# Side-chain replacements in a minibinder against an archaeal RelE/ParE toxin

Target sequence: MFSLELSSHAIRFLNKADKALAKRIMERIKRLTENPYPSEMVRIENRKEKVYRIRVGDYRVLYTVDLPIIYILDIDKRESIYHK

Starting binder sequence: NKERERRRIVLSLRERFLALAEAAERGEKIDEDAAWDLLMEIFREEFNFRRELRKASGSESSEDIREAKRQLRELINLFFEFYDKFFDEEAEQ

The target was a type II toxin-antitoxin system RelE/ParE family toxin from a Candidatus Woesearchaeota archaeon. Helices 2 and 3 of the 93-residue binder covered a site formed by the target's N-terminal strand and the helices that follow it. There, the nonpolar target residues L4, L6, I11, L14, A22 and M26 lay among the charged E5, K19, K23 and K30.

All structures and binding effects described here came from computation, not measurement. Each step was compared with the parent, the best design up to that point.

## 1. Position 40

The replacement M to L at position 40 was predicted to weaken binding. Leucine kept methionine's contact with target L14 and added N15, but binder W36 lost its packing against target K19 and A22. The branched side chain may have seated helix 2 less well, and it was not kept.

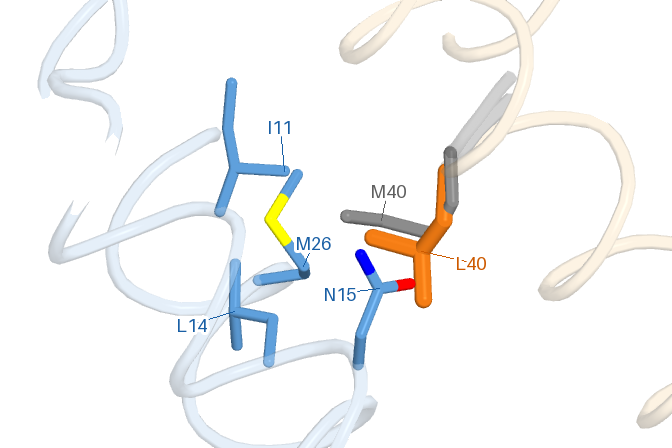
M to L at position 40 near target I11, L14, N15 and M26, with the old side chain gray, the new one orange and target residues blue. Only one of the repeated predictions is pictured each time, with dashes for its possible hydrogen bonds; the text counts only contacts that most of the models share.

## 2. Position 88

With D to I at position 88, the modelled interface improved, and this design became the parent. Neither side chain, late in helix 3, touched the target consistently, so the contacts did not explain the gain.

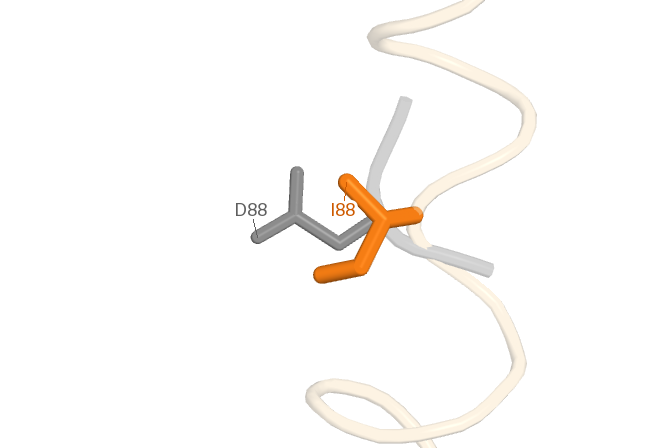
D to I at position 88, with no target residue close enough to draw.

## 3. Position 50

R to M at position 50 ranked far lower and was dropped. Arginine had lain against target E5, formed a salt bridge with it and hydrogen-bonded to the backbone of L6. The variant could not be placed reliably, probably because methionine offers length without a charge or hydrogen-bond donor.

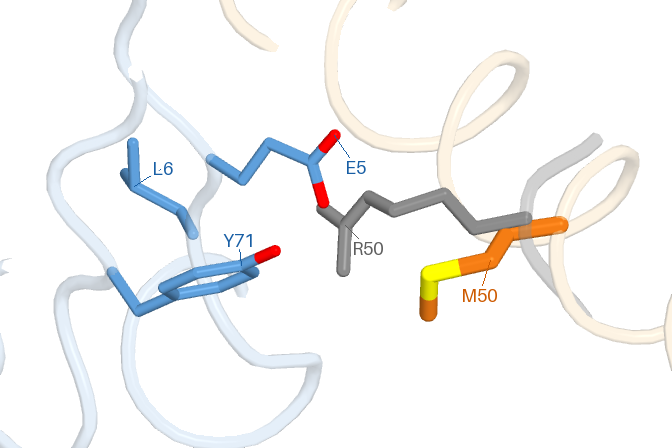
R to M at position 50, with target E5, L6 and Y71.

## 4. Position 39

Changing L to F at position 39 was predicted to diminish binding, so leucine stayed. It had made no persistent contact, and phenylalanine only grazed target M26. Binder R44 gained a hydrogen bond to target N15, but binder F43 lost target L4, suggesting that the added bulk disturbed neighboring packing.

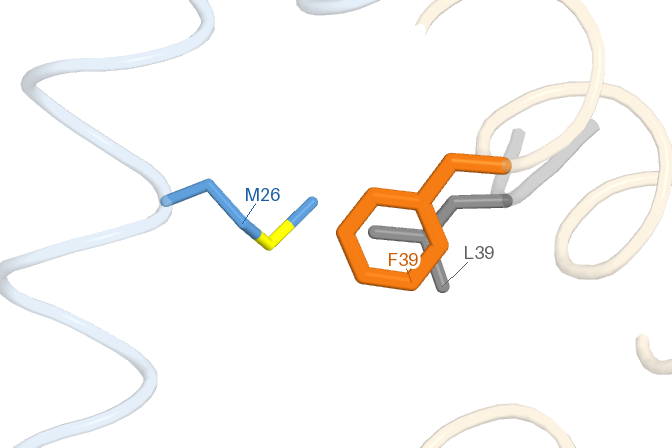
L to F at position 39 beside target M26.

## 5. Position 36

The modelled interface deteriorated sharply with W to L at position 36, which was rejected. Tryptophan had covered target K19, A22, K23 and M26, whereas the leucine variant had no dependable bound arrangement. A broad ring probably suits this surface, since lysine stems, like alanine and methionine, offer nonpolar carbon to pack against.

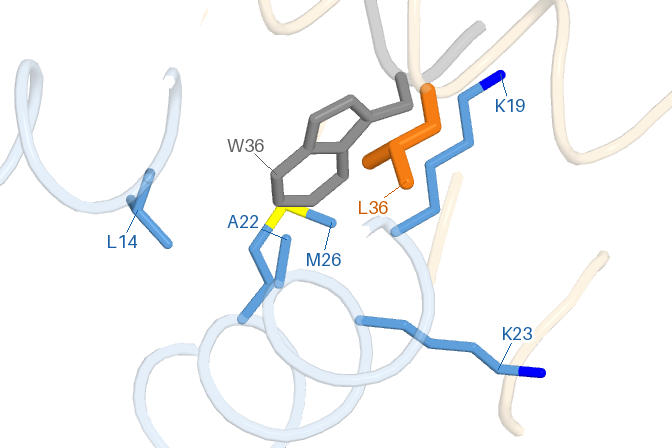
W to L at position 36, with target L14, K19, A22, K23 and M26.

## 6. Positions 32, 46 and 47

Together, E to P at position 32, E to Y at position 46 and F to T at position 47 were predicted to weaken binding greatly. Proline gave up a salt bridge to target K23. Tyrosine removed a like charge near target E5, packing against and hydrogen-bonding to it instead, while threonine retained target S8 but lost I11.

Elsewhere, binder F43 and R50 lost packing against target L4 and E5, respectively. Proline can distort a helix, but no single replacement could be blamed, and none was kept.

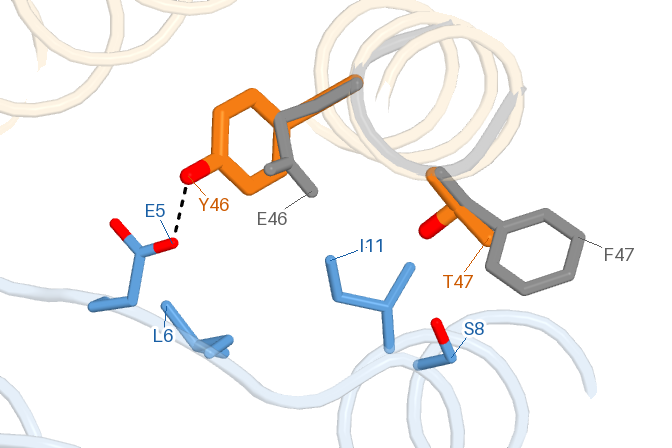
F to T at position 47 and E to Y at position 46 near target E5, L6, S8 and I11, with the old binder overlaid on the new pose.

## 7. Position 73

R to H at position 73 was predicted to strengthen binding and was carried forward. In the parent, arginine had only brushed target S3, E5 and I69. Histidine packed against S3 and E5 and hydrogen-bonded to E5, so a more compact side chain may fit this strand better. Binder L39 also met target M26, and binder D33 switched its salt bridge from target K23 to K19.

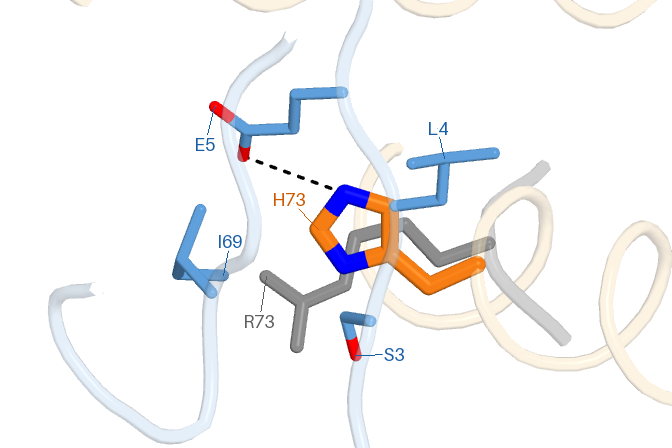
R to H at position 73, with target S3, L4, E5 and I69.

## 8. Position 50

R to W at position 50 was predicted to be harmful, and arginine remained. Tryptophan made only glancing contact with target E5, losing the salt bridge and the bond to the L6 backbone. New packing elsewhere did not compensate. As with methionine, size appeared to be no substitute for arginine's charged tip.

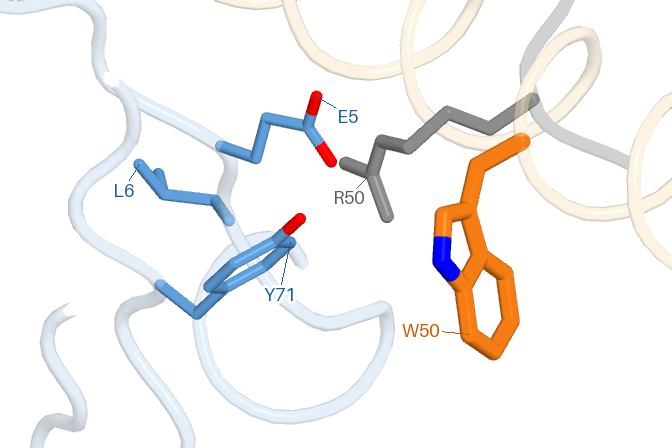
R to W at position 50, with target E5, L6 and Y71.

## 9. Position 77

Predicted binding was essentially unchanged by N to T at position 77, and the parent stood. Asparagine had packed against target M1 and hydrogen-bonded to the F2 backbone, while threonine scarcely reached M1. These terminal contacts seemed to contribute little.

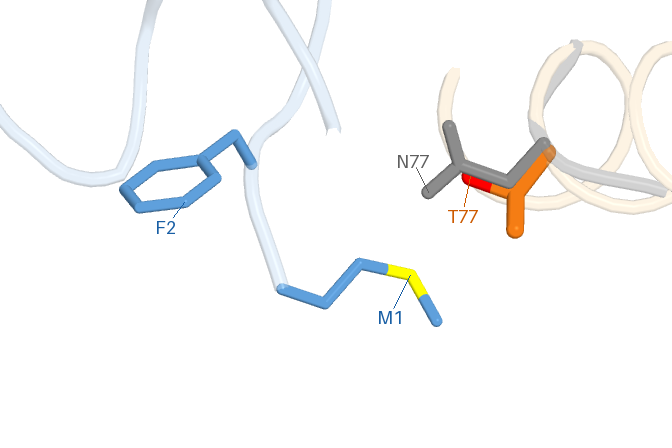
N to T at position 77 beside target M1 and F2.

## 10. Position 43

The design with F to Y at position 43 ranked lower and was discarded. Tyrosine preserved contact with target L4, L6 and M26 but lost I11, and binder H73 lost its hydrogen bond to target E5. The added hydroxyl probably fitted poorly in such a nonpolar patch.

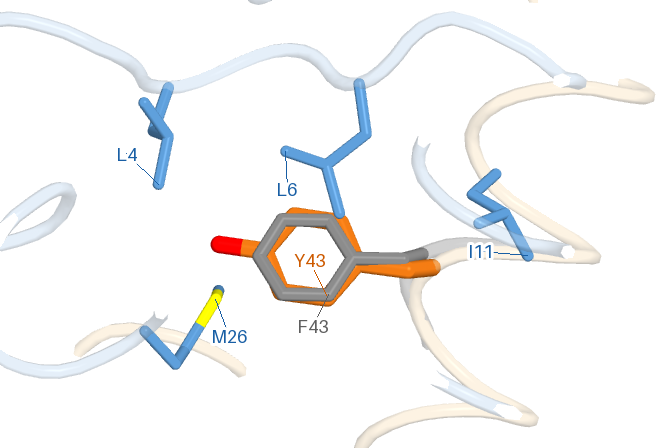
F to Y at position 43 among target L4, L6, I11 and M26.

## 11. Position 90

E to N at position 90 was predicted to be harmless but brought no gain and was not adopted. Neither residue, near the binder's C-terminus, had lasting contact with the target.

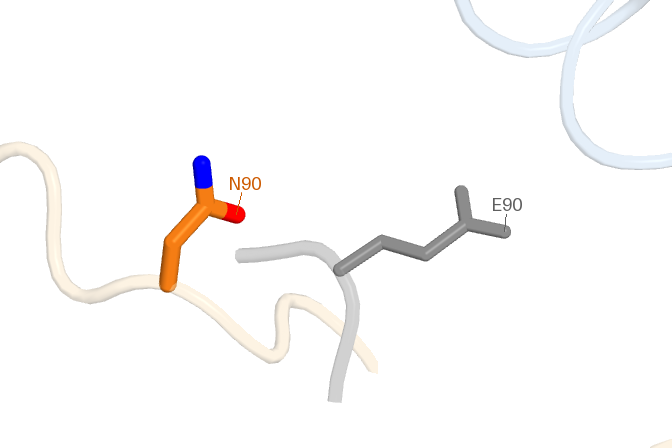
E to N at position 90, with the old binder overlaid on the new pose and no target residue near enough to show.

## 12. Positions 36, 44 and 77

The combination of W to F at position 36, R to Q at position 44 and N to K at position 77 was predicted to boost binding, and all three entered the parent. Phenylalanine covered target K19, A22, K23 and M26 as tryptophan had, consistent with a preference for a ring. Arginine had skimmed target I11 and N15, and glutamine skimmed only I11.

Lysine kept target M1, moved the backbone hydrogen bond from F2 to M1, and added packing and a hydrogen bond with S3. Binder D33 returned its salt bridge to target K23. The gain could not be assigned to any one replacement.

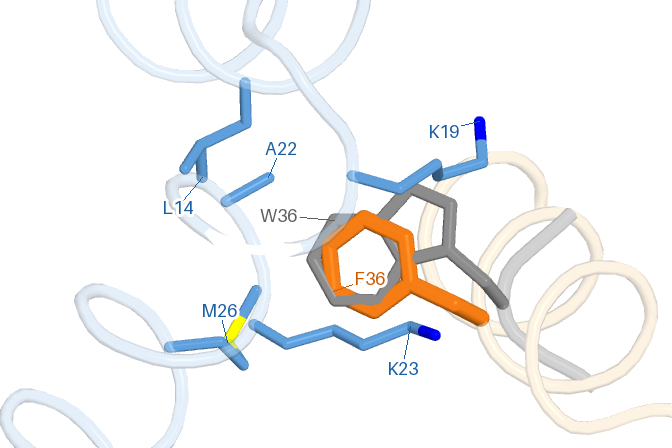
W to F at position 36, with target L14, K19, A22, K23 and M26.

## 13. Position 47

F to D at position 47 ranked level with the parent, which was retained. Aspartate still contacted target S8 and I11, and both it and binder R51 gained hydrogen bonds to S8. The position appeared to tolerate a polar side chain.

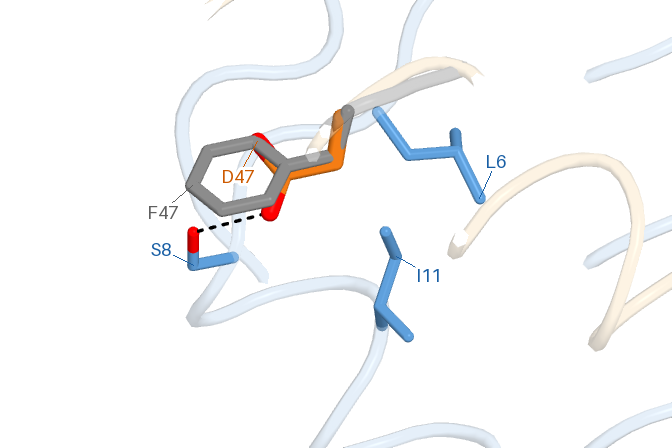
D in place of F at position 47, near target L6, S8 and I11.

## 14. Position 84

The modelled interface was no better or worse with D to N at position 84, so aspartate stayed. A salt bridge to target K30 became a hydrogen bond, while the like charge near target E27 and E34 disappeared. Lost attraction and relieved repulsion may have cancelled.

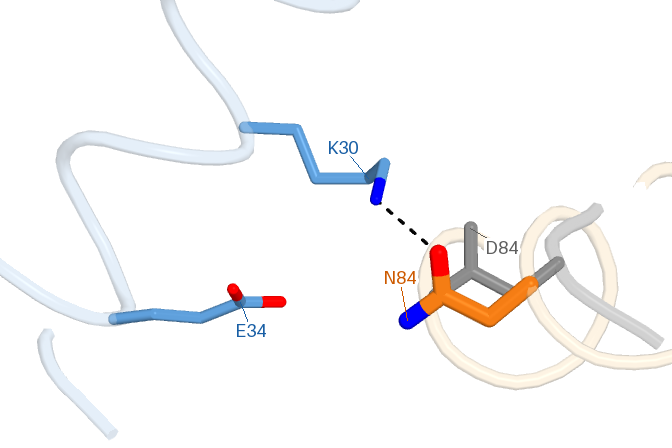
D to N at position 84 beside target K30 and E34.

## 15. Positions 47, 77 and 92

F to A at position 47, K to R at position 77 and E to R at position 92 together left predicted binding about the same and were not kept. Alanine traded packing against target S8 and I11 for faint contact with L6 and I11. Arginine at 77 retained target M1 but lost S3 and the hydrogen bonds, while position 92 remained out of contact. Barring compensation, the lost contacts mattered little.

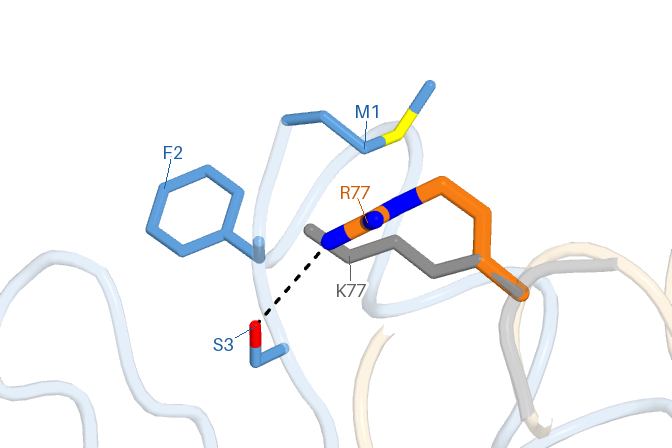
K to R at position 77, with target M1, F2 and S3.

## 16. Positions 46, 83 and 92

The ranking hardly moved with E to G at position 46, Y to W at position 83 and E to R at position 92, and the parent stood. Glycine removed both packing and a like charge at target E5. Tyrosine had just grazed target K23, whereas tryptophan packed against K23, M26 and E27 and hydrogen-bonded to E27. Position 92 again made no steady contact.

Binder R50 shifted toward target Y71, losing its E5 packing and L6 backbone bond, and binder F47 lost target I11. Gains and losses may have balanced.

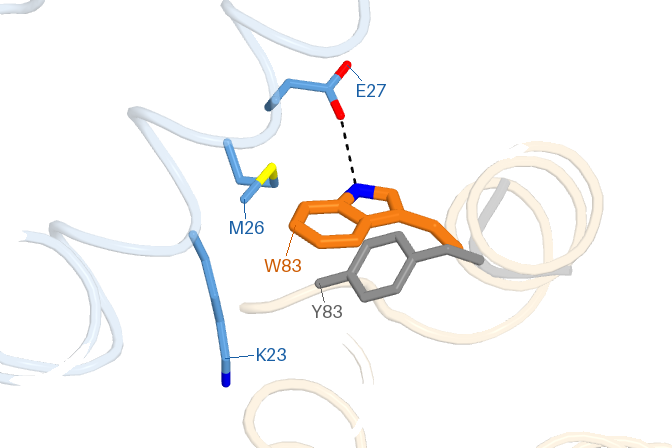
Y to W at position 83, with target K23, M26 and E27.

## 17. Position 73

H to L at position 73 was predicted to be neutral, and histidine was retained. Leucine packed against target S3 but lost both packing and hydrogen bonding with E5. Histidine's earlier advantage over arginine may therefore have owed more to compact fit than to that bond.

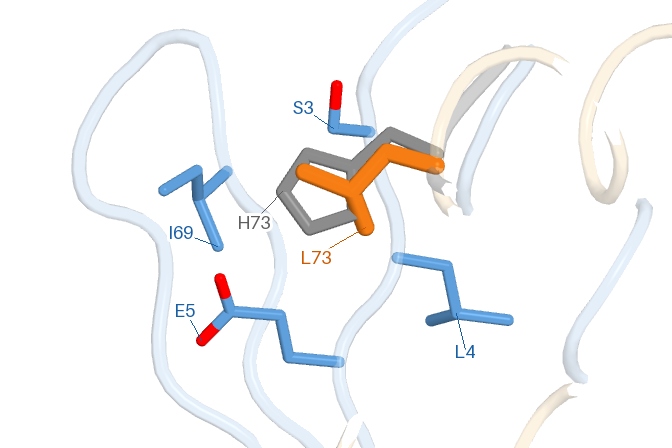
H to L at position 73, with target S3, L4, E5 and I69.

## 18. Position 43

F to D at position 43 was predicted to diminish binding severely and was rejected. Phenylalanine had packed against target L4, L6, I11 and M26, and without it no credible complex emerged. A short, charged side chain would leave this patch unfilled and be costly to bury, in keeping with the milder penalty for tyrosine.

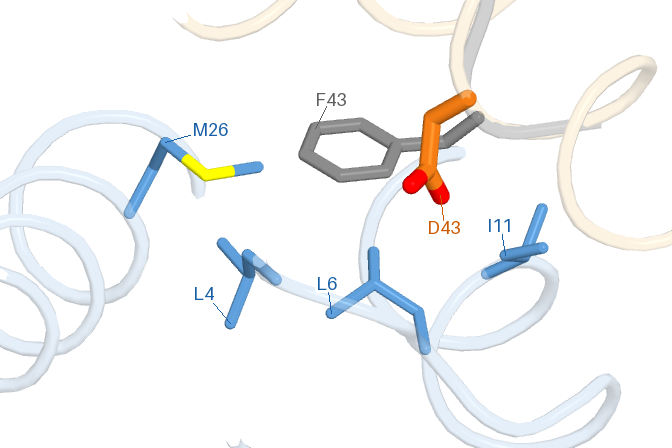
F to D at position 43 near target L4, L6, I11 and M26, with the variant overlaid on the earlier design's pose.

## Final design and target preferences

The best design came from step 12. It carried W to F at position 36, R to Q at position 44, R to H at position 73, N to K at position 77 and D to I at position 88. It ranked far higher than the start, and its interface was predicted with confidence.

Final binder sequence: NKERERRRIVLSLRERFLALAEAAERGEKIDEDAAFDLLMEIFQEEFNFRRELRKASGSESSEDIREAKRQLHELIKLFFEFYDKFFIEEAEQ

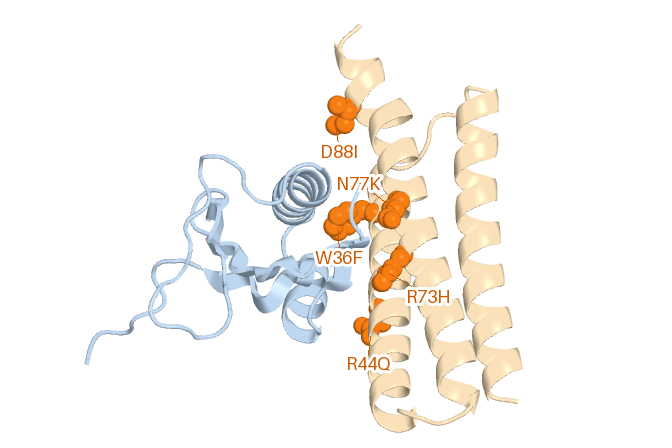
The final complex, with the target pale blue, the binder pale orange and side chains that differ from the start as orange spheres.

The predictions favored three anchors on binder helix 2: an aromatic ring at 36 over target K19, A22, K23 and M26; phenylalanine at 43 against target L4, L6, I11 and M26; and arginine at 50, paired with target E5. Around them, methionine was preferred to leucine at binder position 40, leucine to phenylalanine at 39, and histidine to arginine at 73, where leucine did about as well.

Binder F80 packed against target M1, L4, M26 and K30, while binder E32, D33, D37 and K69 supplied salt bridges, though none of these was tested alone. Binder positions 47, 77, 84 and 90 tolerated some variation. The predictions argued against leucine at 36, polar groups at 43 and uncharged replacements at 50, and against assuming that added contacts mean a better design.